The starting design was a 126-residue nanobody modelled against rare lipoprotein A from Enterobacterales, or possibly a single domain of it. All structures and binding outcomes here came from computational prediction, and none was measured.

Target sequence: MSAPAAAASGRFVVQVGAVSDQTRAQQYQQRLSQQFSVPGRVIQNGAVWRIQLGPFASKAEASALQQRLQTEAQLQSFIASAQ

Starting nanobody: QVQLVESGGGLVQAGGSLRLSCAASGRTFGPIVVGWFRQAQGKEREFVATIIRLLDSTYYTNSVKGRFTISRDDATNTVYLQMNSLKPEDTAIYYCAASNRIADGFDSDEADLFYWGQGTQVTVSS

Predicted complex (target, then binder):
Amino acid sequence: MSAPAAAASGRFVVQVGAVSDQTRAQQYQQRLSQQFSVPGRVIQNGAVWRIQLGPFASKAEASALQQRLQTEAQLQSFIASAQ
Amino acid sequence: QVQLVESGGGLVQAGGSLRLSCAASGRTFGPIVVGWFRQAQGKEREFVATIIRLLDSTYYTNSVKGRFTISRDDATNTVYLQMNSLKPEDTAIYYCAASNRIADGFDSDEADLFYWGQGTQVTVSS
């Protein structure tokens, strides 16, 4: 099964932030994933660690989470490709 | 829109204490992230401490850990920075900043994600 690369290009993530410390980023991602019952990940981008929730198969699923983040937690986010 | 009003800065001798206040206004709920940043003359602005309402979490840069405490009062939308055991190296303009995204203020492009106060001067004499 060669899912990783192809599946990543076909998925959406909801990025909720970025911080300069990997351990903090991981802690935030894990707590948000638990609170909103979604998977998540942390990806390095230069000096920062991006905090992402997902991946989701559709933009509609990602948008639903984005709305939940805004209404339940006043947390702004944006949708990006999982690739 | 959120407005931030800082207070509590001033001149203090090394070893002394100050408490900075950051009051936010204009909303039923406060911002998700409130933080303190500082900029010494001739240096880049640096992260000092943050408090994240959603996660009930506080974080500090290493140089202030154990000496500074960030806290919040949700009833008044006020965030405090208690600064103890002050050193001359703590001399800086301290800025309160808030964001509705999770961030710690780590580069110049992030400045657009934060609402910033005007700053309050803290001067620590030896």
């Amino acid at each position: 099964m060669s899912a990783p690369a192809a599946a990543a290009s076909g998925r959406f993530v909801v990025q909720v932030g970025a911080v300069s410390d990997q351990t903090r980023a991981q802690q935030y991602q894990q707590r948000l994933s638990q609170q909103f019952s979604v998977p998540g990940r942390v990806i390095q981008n230069g000096a920062v660690w991006r905090i992402q929730l997902g991946p989701f198969a559709s933009k509609a699923e990602a948008s639903a989470l984005q709305q939940r983040l805004q209404t339940e937690a006043q947390l702004q986010s944006f949708i990006a490709s999982a690739q | 829109q959120v407005q931030l009003v800082e207070s509590g800065g001033g001149l203090v001798q090394a070893g002394g204490s100050l408490r900075l206040s950051c009051a936010a206004s204009g909303r039923t709920f406060g911002p998700i992230v409130v933080g303190w940043f500082r900029q010494a003359q001739g240096k880049e602005r640096e992260f000092v401490a943050t408090i994240i309402r959603l996660l009930d979490s506080t974080y500090y840069t290493n140089s202030v850990k154990g000496r500074f405490t960030i806290s919040r009062d949700d009833a008044t939308n006020t965030v405090y920075l208690q600064m103890n055991s002050l050193k001359p190296e703590d001399t800086a303009i301290y800025y309160c900043a808030a964001s509705n995204r999770i961030a710690d203020g780590f580069d110049s492009d992030e400045a657009d994600l934060f609402y910033w106060g005007q700053g309050t001067q803290v001067t620590v004499s030896s």

With each chain numbered sequentially, the binder's CDR3 loop lay along a target strand. Ile102 formed backbone hydrogen bonds with target Val16 and Ala18, and Asp104 reached target Ser20 and Arg24. CDR2 covered the target helix bearing Tyr28, Arg31 and Leu32, while CDR1 touched target Gln74 and Leu75.

Trial 1 made Ser57Tyr in CDR2, where the serine only grazed target Tyr28 and Arg31. It yielded a binder predicted to grip less firmly than the starting design, which remained the current lead. The tyrosine lay against target Arg24, Gln27 and Tyr28, added contact that did not explain the loss.

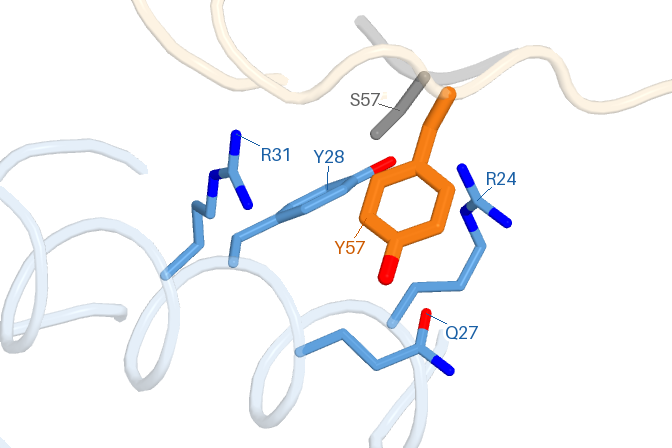
Ser57Tyr, with the old side chain gray, the new one orange, and target Arg24, Gln27, Tyr28 and Arg31 blue. Dashes in these pictures mark polar contacts in a single prediction; the text counts only contacts that most of the models share.

Trial 2 made Ile102Gln in CDR3, replacing a side chain that rested on target Tyr28 and Leu75. With this substitution, predicted affinity fell sharply. No reliable bound arrangement emerged, probably because a polar amide suited this hydrophobic site poorly.

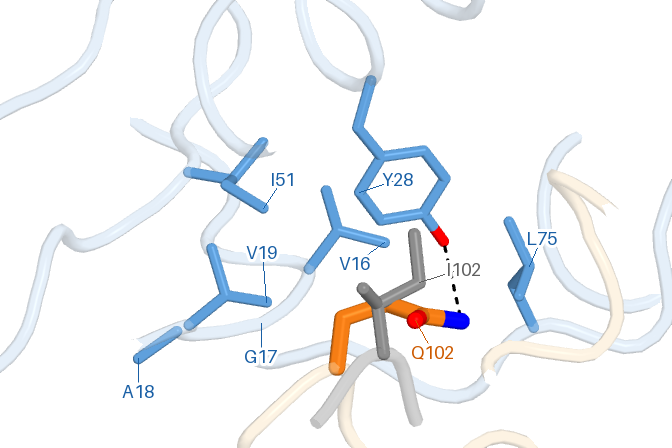
Ile102Gln among target Val16, Ala18, Tyr28 and Leu75.

Trial 3 made Asp104Leu in CDR3. The aspartate touched target Val19, hydrogen-bonded to target Ser20 and formed a salt bridge with target Arg24. The variant's modelled grip was far looser than before. It could not be placed with confidence, plausibly because leucine could supply neither the hydrogen bonds nor the charge.

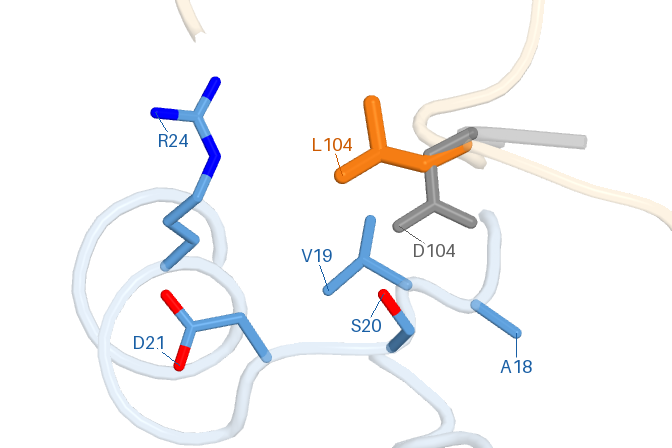
Asp104Leu beside target Val19, Ser20 and Arg24.

Trial 4 combined Asn100Arg/Arg101Tyr/Ala103Ile in CDR3. Asn100 paired its backbone with target Gln76, Arg101 lay on target Gln76 and Phe78, and Ala103 brushed target Ala18 and Val19. The resulting binder was predicted to grip more firmly and became the current lead. Arg100 and Ile103 kept their predecessors' contacts, while Tyr101 met target Gln76 and Ser77. Ile102 gained target Val16, and Leu55 lost target Leu32. The loop may have seated better, but no single substitution could be credited.

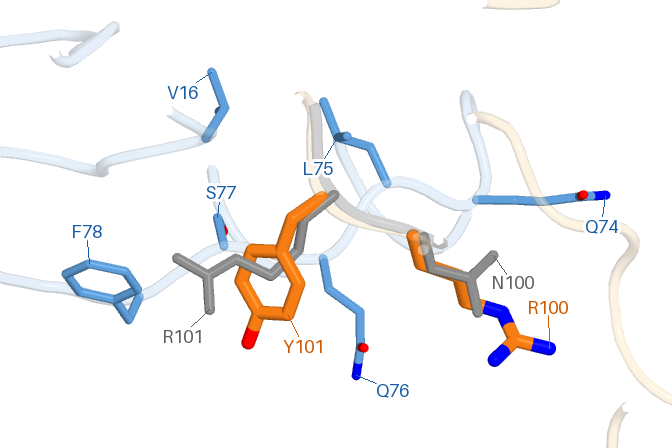
Asn100Arg/Arg101Tyr near target Gln76, Ser77 and Phe78.

Trial 5 made Ile102Val, shortening a side chain now surrounded by target Val16, Tyr28, Ile51 and Leu75. With valine there, computed affinity fell. The backbone hydrogen bonds survived, but packing against target Val16 and Leu75 was lost, suggesting an underfilled pocket.

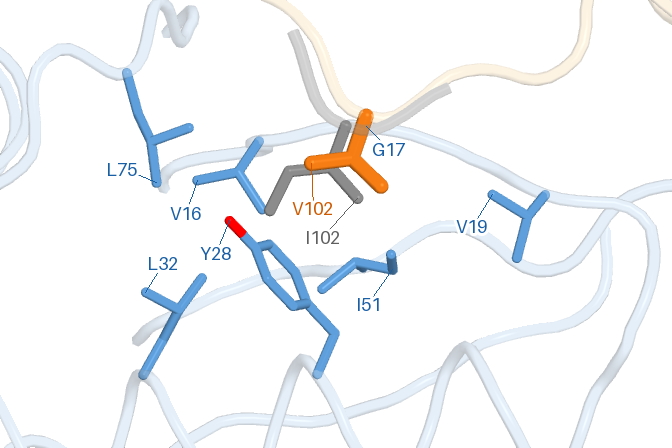
Ile102Val among target Val16, Tyr28, Ile51 and Leu75.

Trial 6 combined Leu54Ile/Leu55Tyr/Asp56Thr in CDR2. Leu54 touched target Leu32, Leu55 lay on target Tyr28 and Arg31, and Asp56 had no consistent partner. The predicted grip was about as tight as before, and the current lead stayed. Ile54 made only glancing contact, Tyr55 kept the leucine's partners, and Thr56 remained free. Binder Thr58 gained a backbone hydrogen bond to target Arg24 while Ile102 lost packing against target Val16, so gains and losses may have cancelled.

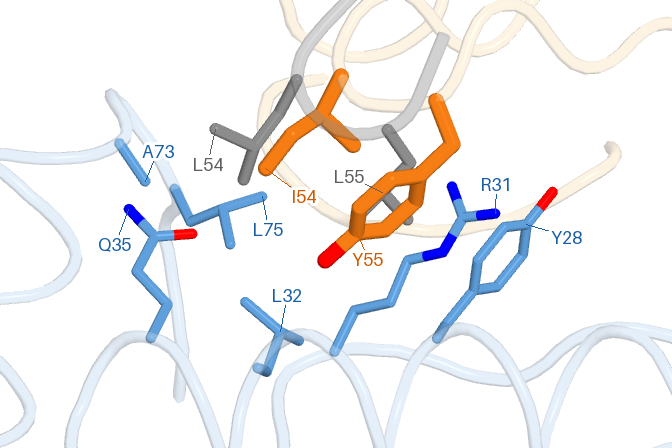
Leu54Ile/Leu55Tyr beside target Tyr28, Arg31 and Leu32.

Trial 7 made Tyr101Ile, removing the ring that lay across target Gln76 and Ser77. This gave a binder expected to hold far less firmly than the current lead. No dependable complex was obtained. Arginine and tyrosine had both been accommodated here, so the shorter, beta-branched isoleucine may have lacked their reach.

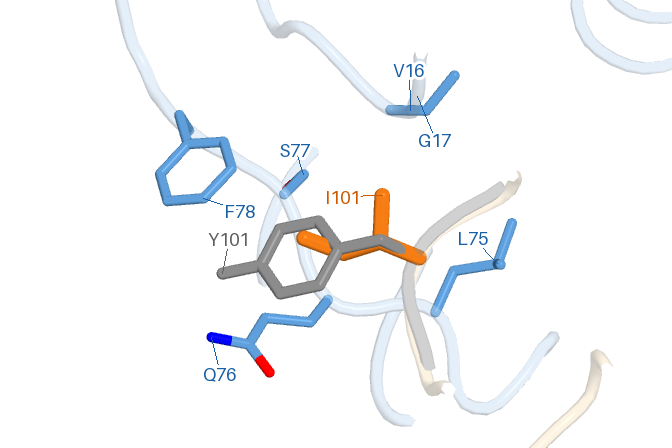
Tyr101Ile near target Gln76, Ser77 and Phe78.

Trial 8 made Ser57Tyr on the current lead, whose serine touched and hydrogen-bonded to target Tyr28. With the substitution, predicted affinity rose, and it was carried forward. The tyrosine spanned target Arg24, Gln27 and Tyr28 and hydrogen-bonded to that glutamine. Since the same substitution had hurt in trial 1, its value apparently depended on the altered CDR3, perhaps through a shift in how the binder sat.

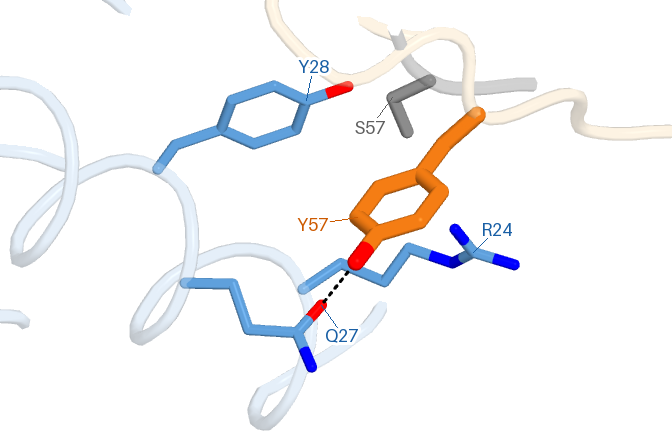
Ser57Tyr against target Arg24, Gln27 and Tyr28.

Trial 9 made Tyr57Leu, exchanging that ring on the target helix for an aliphatic side chain. The variant's computed grip was looser than before. Leucine still touched target Gln27 and Tyr28 but lost the hydrogen bond and target Arg24, probably covering the helix less well.

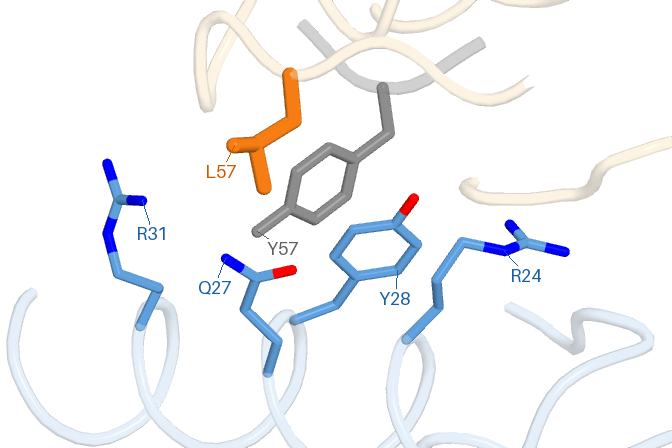
Tyr57Leu with target Arg24, Gln27, Tyr28 and Arg31.

Trial 10 combined Leu55Gly/Tyr57Ser/Arg100Gly. Leu55 lay on target Gln27, Tyr28 and Arg31, Tyr57 on the same helix, and Arg100 on target Gln76. The resulting binder was predicted to grip less firmly. Gly55 merely skimmed target Arg31, Ser57 hydrogen-bonded to target Tyr28, and Gly100 kept only the backbone pairing. Lost side-chain packing was the likely cause, though it could not be apportioned.

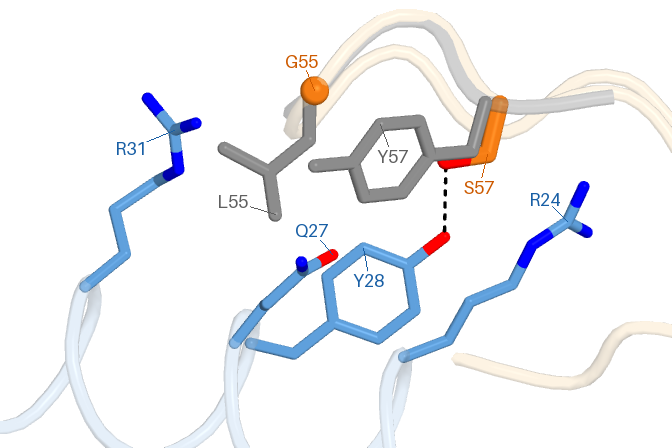
Leu55Gly/Tyr57Ser beside target Arg24, Gln27, Tyr28 and Arg31.

Trial 11 made Tyr57Arg, again replacing the ring on target Arg24, Gln27 and Tyr28. With arginine there, modelled affinity fell. It kept a hydrogen bond to target Gln27 and contact with target Tyr28 but left target Arg24, possibly through repulsion between like charges. Elsewhere, Phe29 lost target Gln74 and Ile102 regained packing on target Val16.

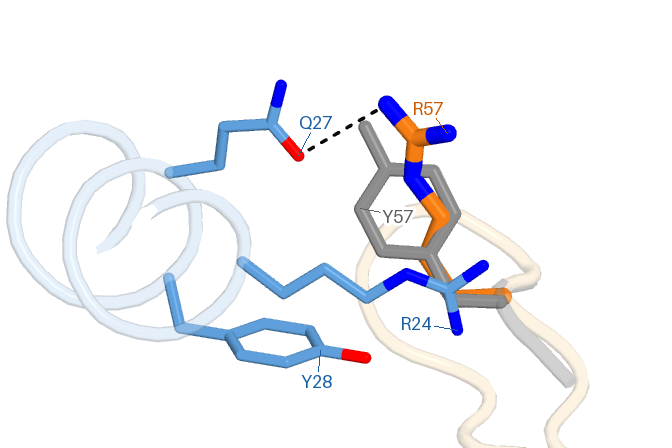
Tyr57Arg near target Arg24, Gln27 and Tyr28.

Trial 12 made Leu55Ser, at the leucine covering target Gln27, Tyr28 and Arg31. The variant's predicted hold was looser than the current lead's. Serine scarcely reached target Tyr28, and binder Tyr57 lost target Gln27 and Tyr28. The leucine may therefore have both covered the helix and positioned the nearby ring.

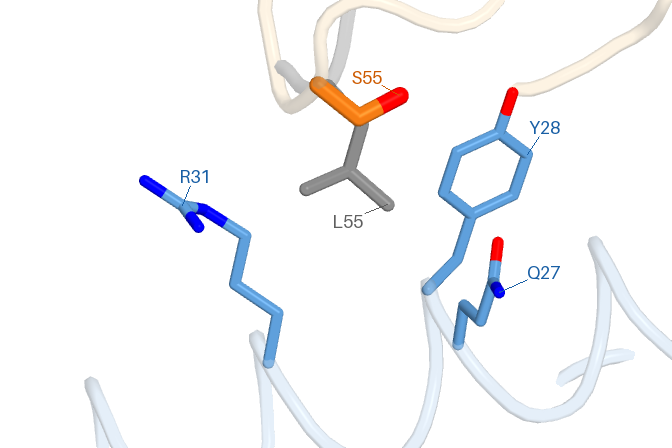
Leu55Ser beside target Gln27, Tyr28 and Arg31.

Trial 13 made Ile52Leu in CDR2, where the isoleucine rested against target Tyr28. It yielded a binder computed to grip more firmly, which became the current lead. Leu52 kept the same partner, but Tyr57 left target Gln27 and Tyr28 and gained target Val19. Ile102 added packing on target Val16, and Phe106 on target Ala47. Moving the side chain's branch point seemingly let both loops settle differently.

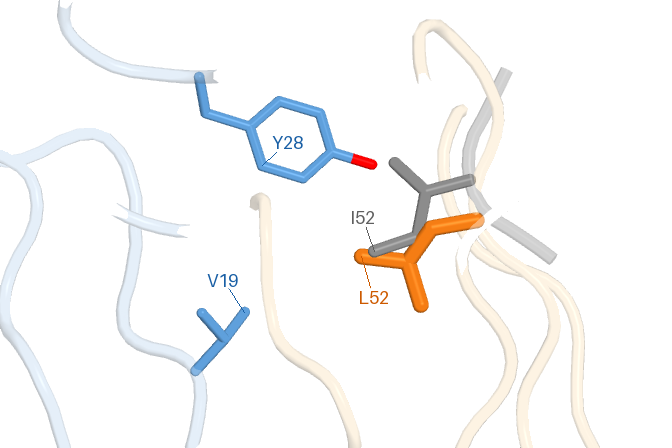
Ile52Leu with target Val19 and Tyr28.

Trial 14 made Ile103Arg, at a CDR3 residue in light contact with target Gly17, Ala18 and Val19. Predicted affinity held roughly steady, and the substitution was not kept. Arg103 leaned on target Ala18 and Tyr101 gained a hydrogen bond to target Gln15, while Ile102 lost target Ile51 and Phe106 lost target Ser20. These and other shifts appeared to offset one another.

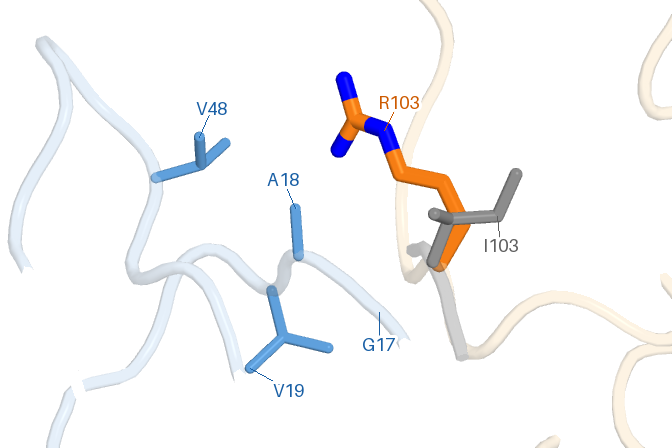
Ile103Arg near target Gly17, Ala18, Val19 and Val48.

Trial 15 combined Asp56Leu/Tyr57Asn/Asp104Asn. Asp56 grazed target Arg24, Tyr57 lay on target Val19 and Arg24, and Asp104 touched target Val19 and hydrogen-bonded to target Ser20. The variant's expected grip was far looser than before. Its placement was too uncertain to assign contacts. Losing the ring, or the negative charges near target Arg24, could have been responsible.

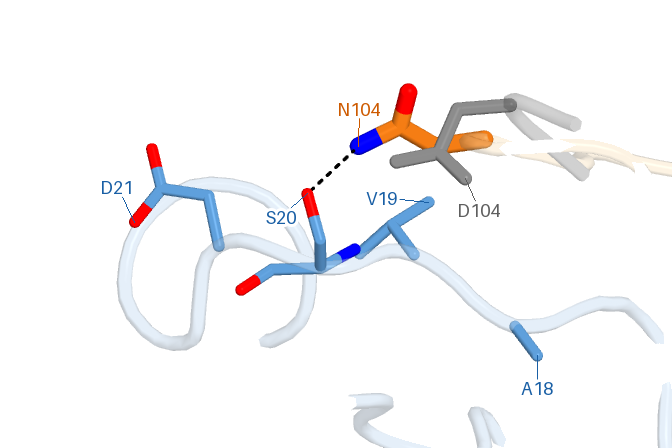
Asp104Asn beside target Ala18, Val19, Ser20 and Asp21.

Trial 16 made Ile102Trp in the pocket lined by target Val16, Tyr28, Ile51 and Leu75. This produced a binder predicted to grip much less firmly. No convincing binding mode was found. The bulky indole probably could not fit while the backbone stayed paired with the target strand.

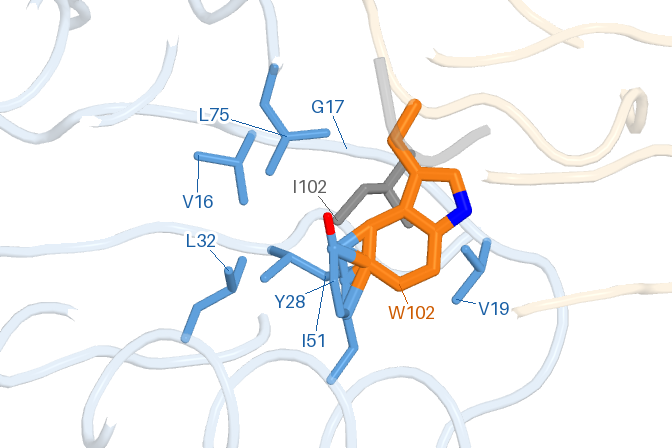
Ile102Trp among target Val16, Tyr28, Ile51 and Leu75.

Trial 17 made Tyr57Asp, replacing the ring on target Val19 and Arg24. With aspartate there, computed affinity fell steeply, even though it formed a salt bridge with target Arg24 and a hydrogen bond to target Tyr28. Binder Arg53 lost its backbone hydrogen bond to target Tyr28, and Phe106 lost target Ala47 and Val48. The new polar contacts apparently could not replace the ring's packing and the seating that came with it.

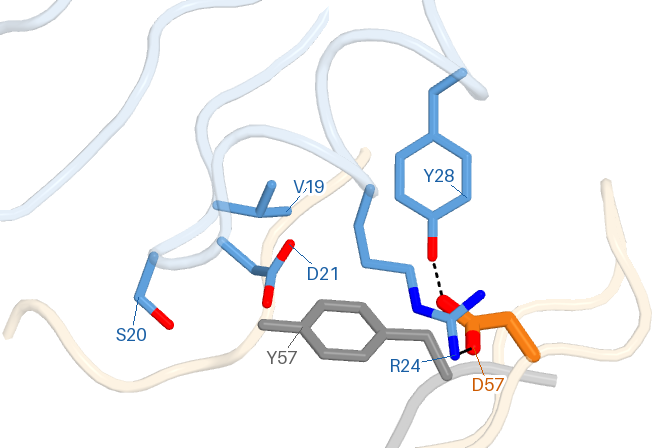
Tyr57Asp with target Val19, Arg24 and Tyr28.

The best design overall came from trial 13 and carried Ile52Leu/Ser57Tyr/Asn100Arg/Arg101Tyr/Ala103Ile. It was predicted to bind far better than the starting design, with a confidently modelled interface.

Final nanobody: QVQLVESGGGLVQAGGSLRLSCAASGRTFGPIVVGWFRQAQGKEREFVATILRLLDYTYYTNSVKGRFTISRDDATNTVYLQMNSLKPEDTAIYYCAASRYIIDGFDSDEADLFYWGQGTQVTVSS

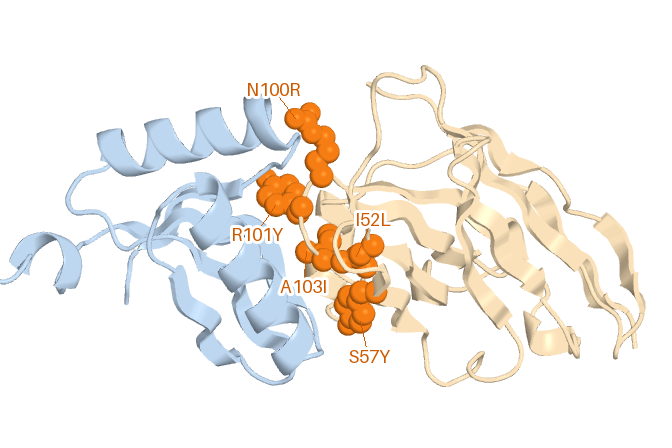
The final complex, with the target pale blue, the binder pale orange and the substituted side chains as orange spheres.

Against this target, the predictions favored a CDR3 whose backbone paired with target Val16, Ala18 and Gln76. They favored isoleucine at binder position 102 to fill the hydrophobic pocket, aspartate at 104 to hydrogen-bond with target Ser20, and a long side chain such as tyrosine at 101 across target Gln76 to Phe78. Position 103 accepted either isoleucine or arginine. In CDR2, they favored leucine at 52 against target Tyr28, a sizeable hydrophobic residue at 55 on the helix, and tyrosine at 57 over target Val19 and Arg24, though that tyrosine helped only once CDR3 had changed. They disfavored a smaller, polar or much bulkier residue at 102, leucine at 104, isoleucine at 101, serine at 55, and exchanging the established Tyr57 for leucine or a charged residue, even one that made a salt bridge.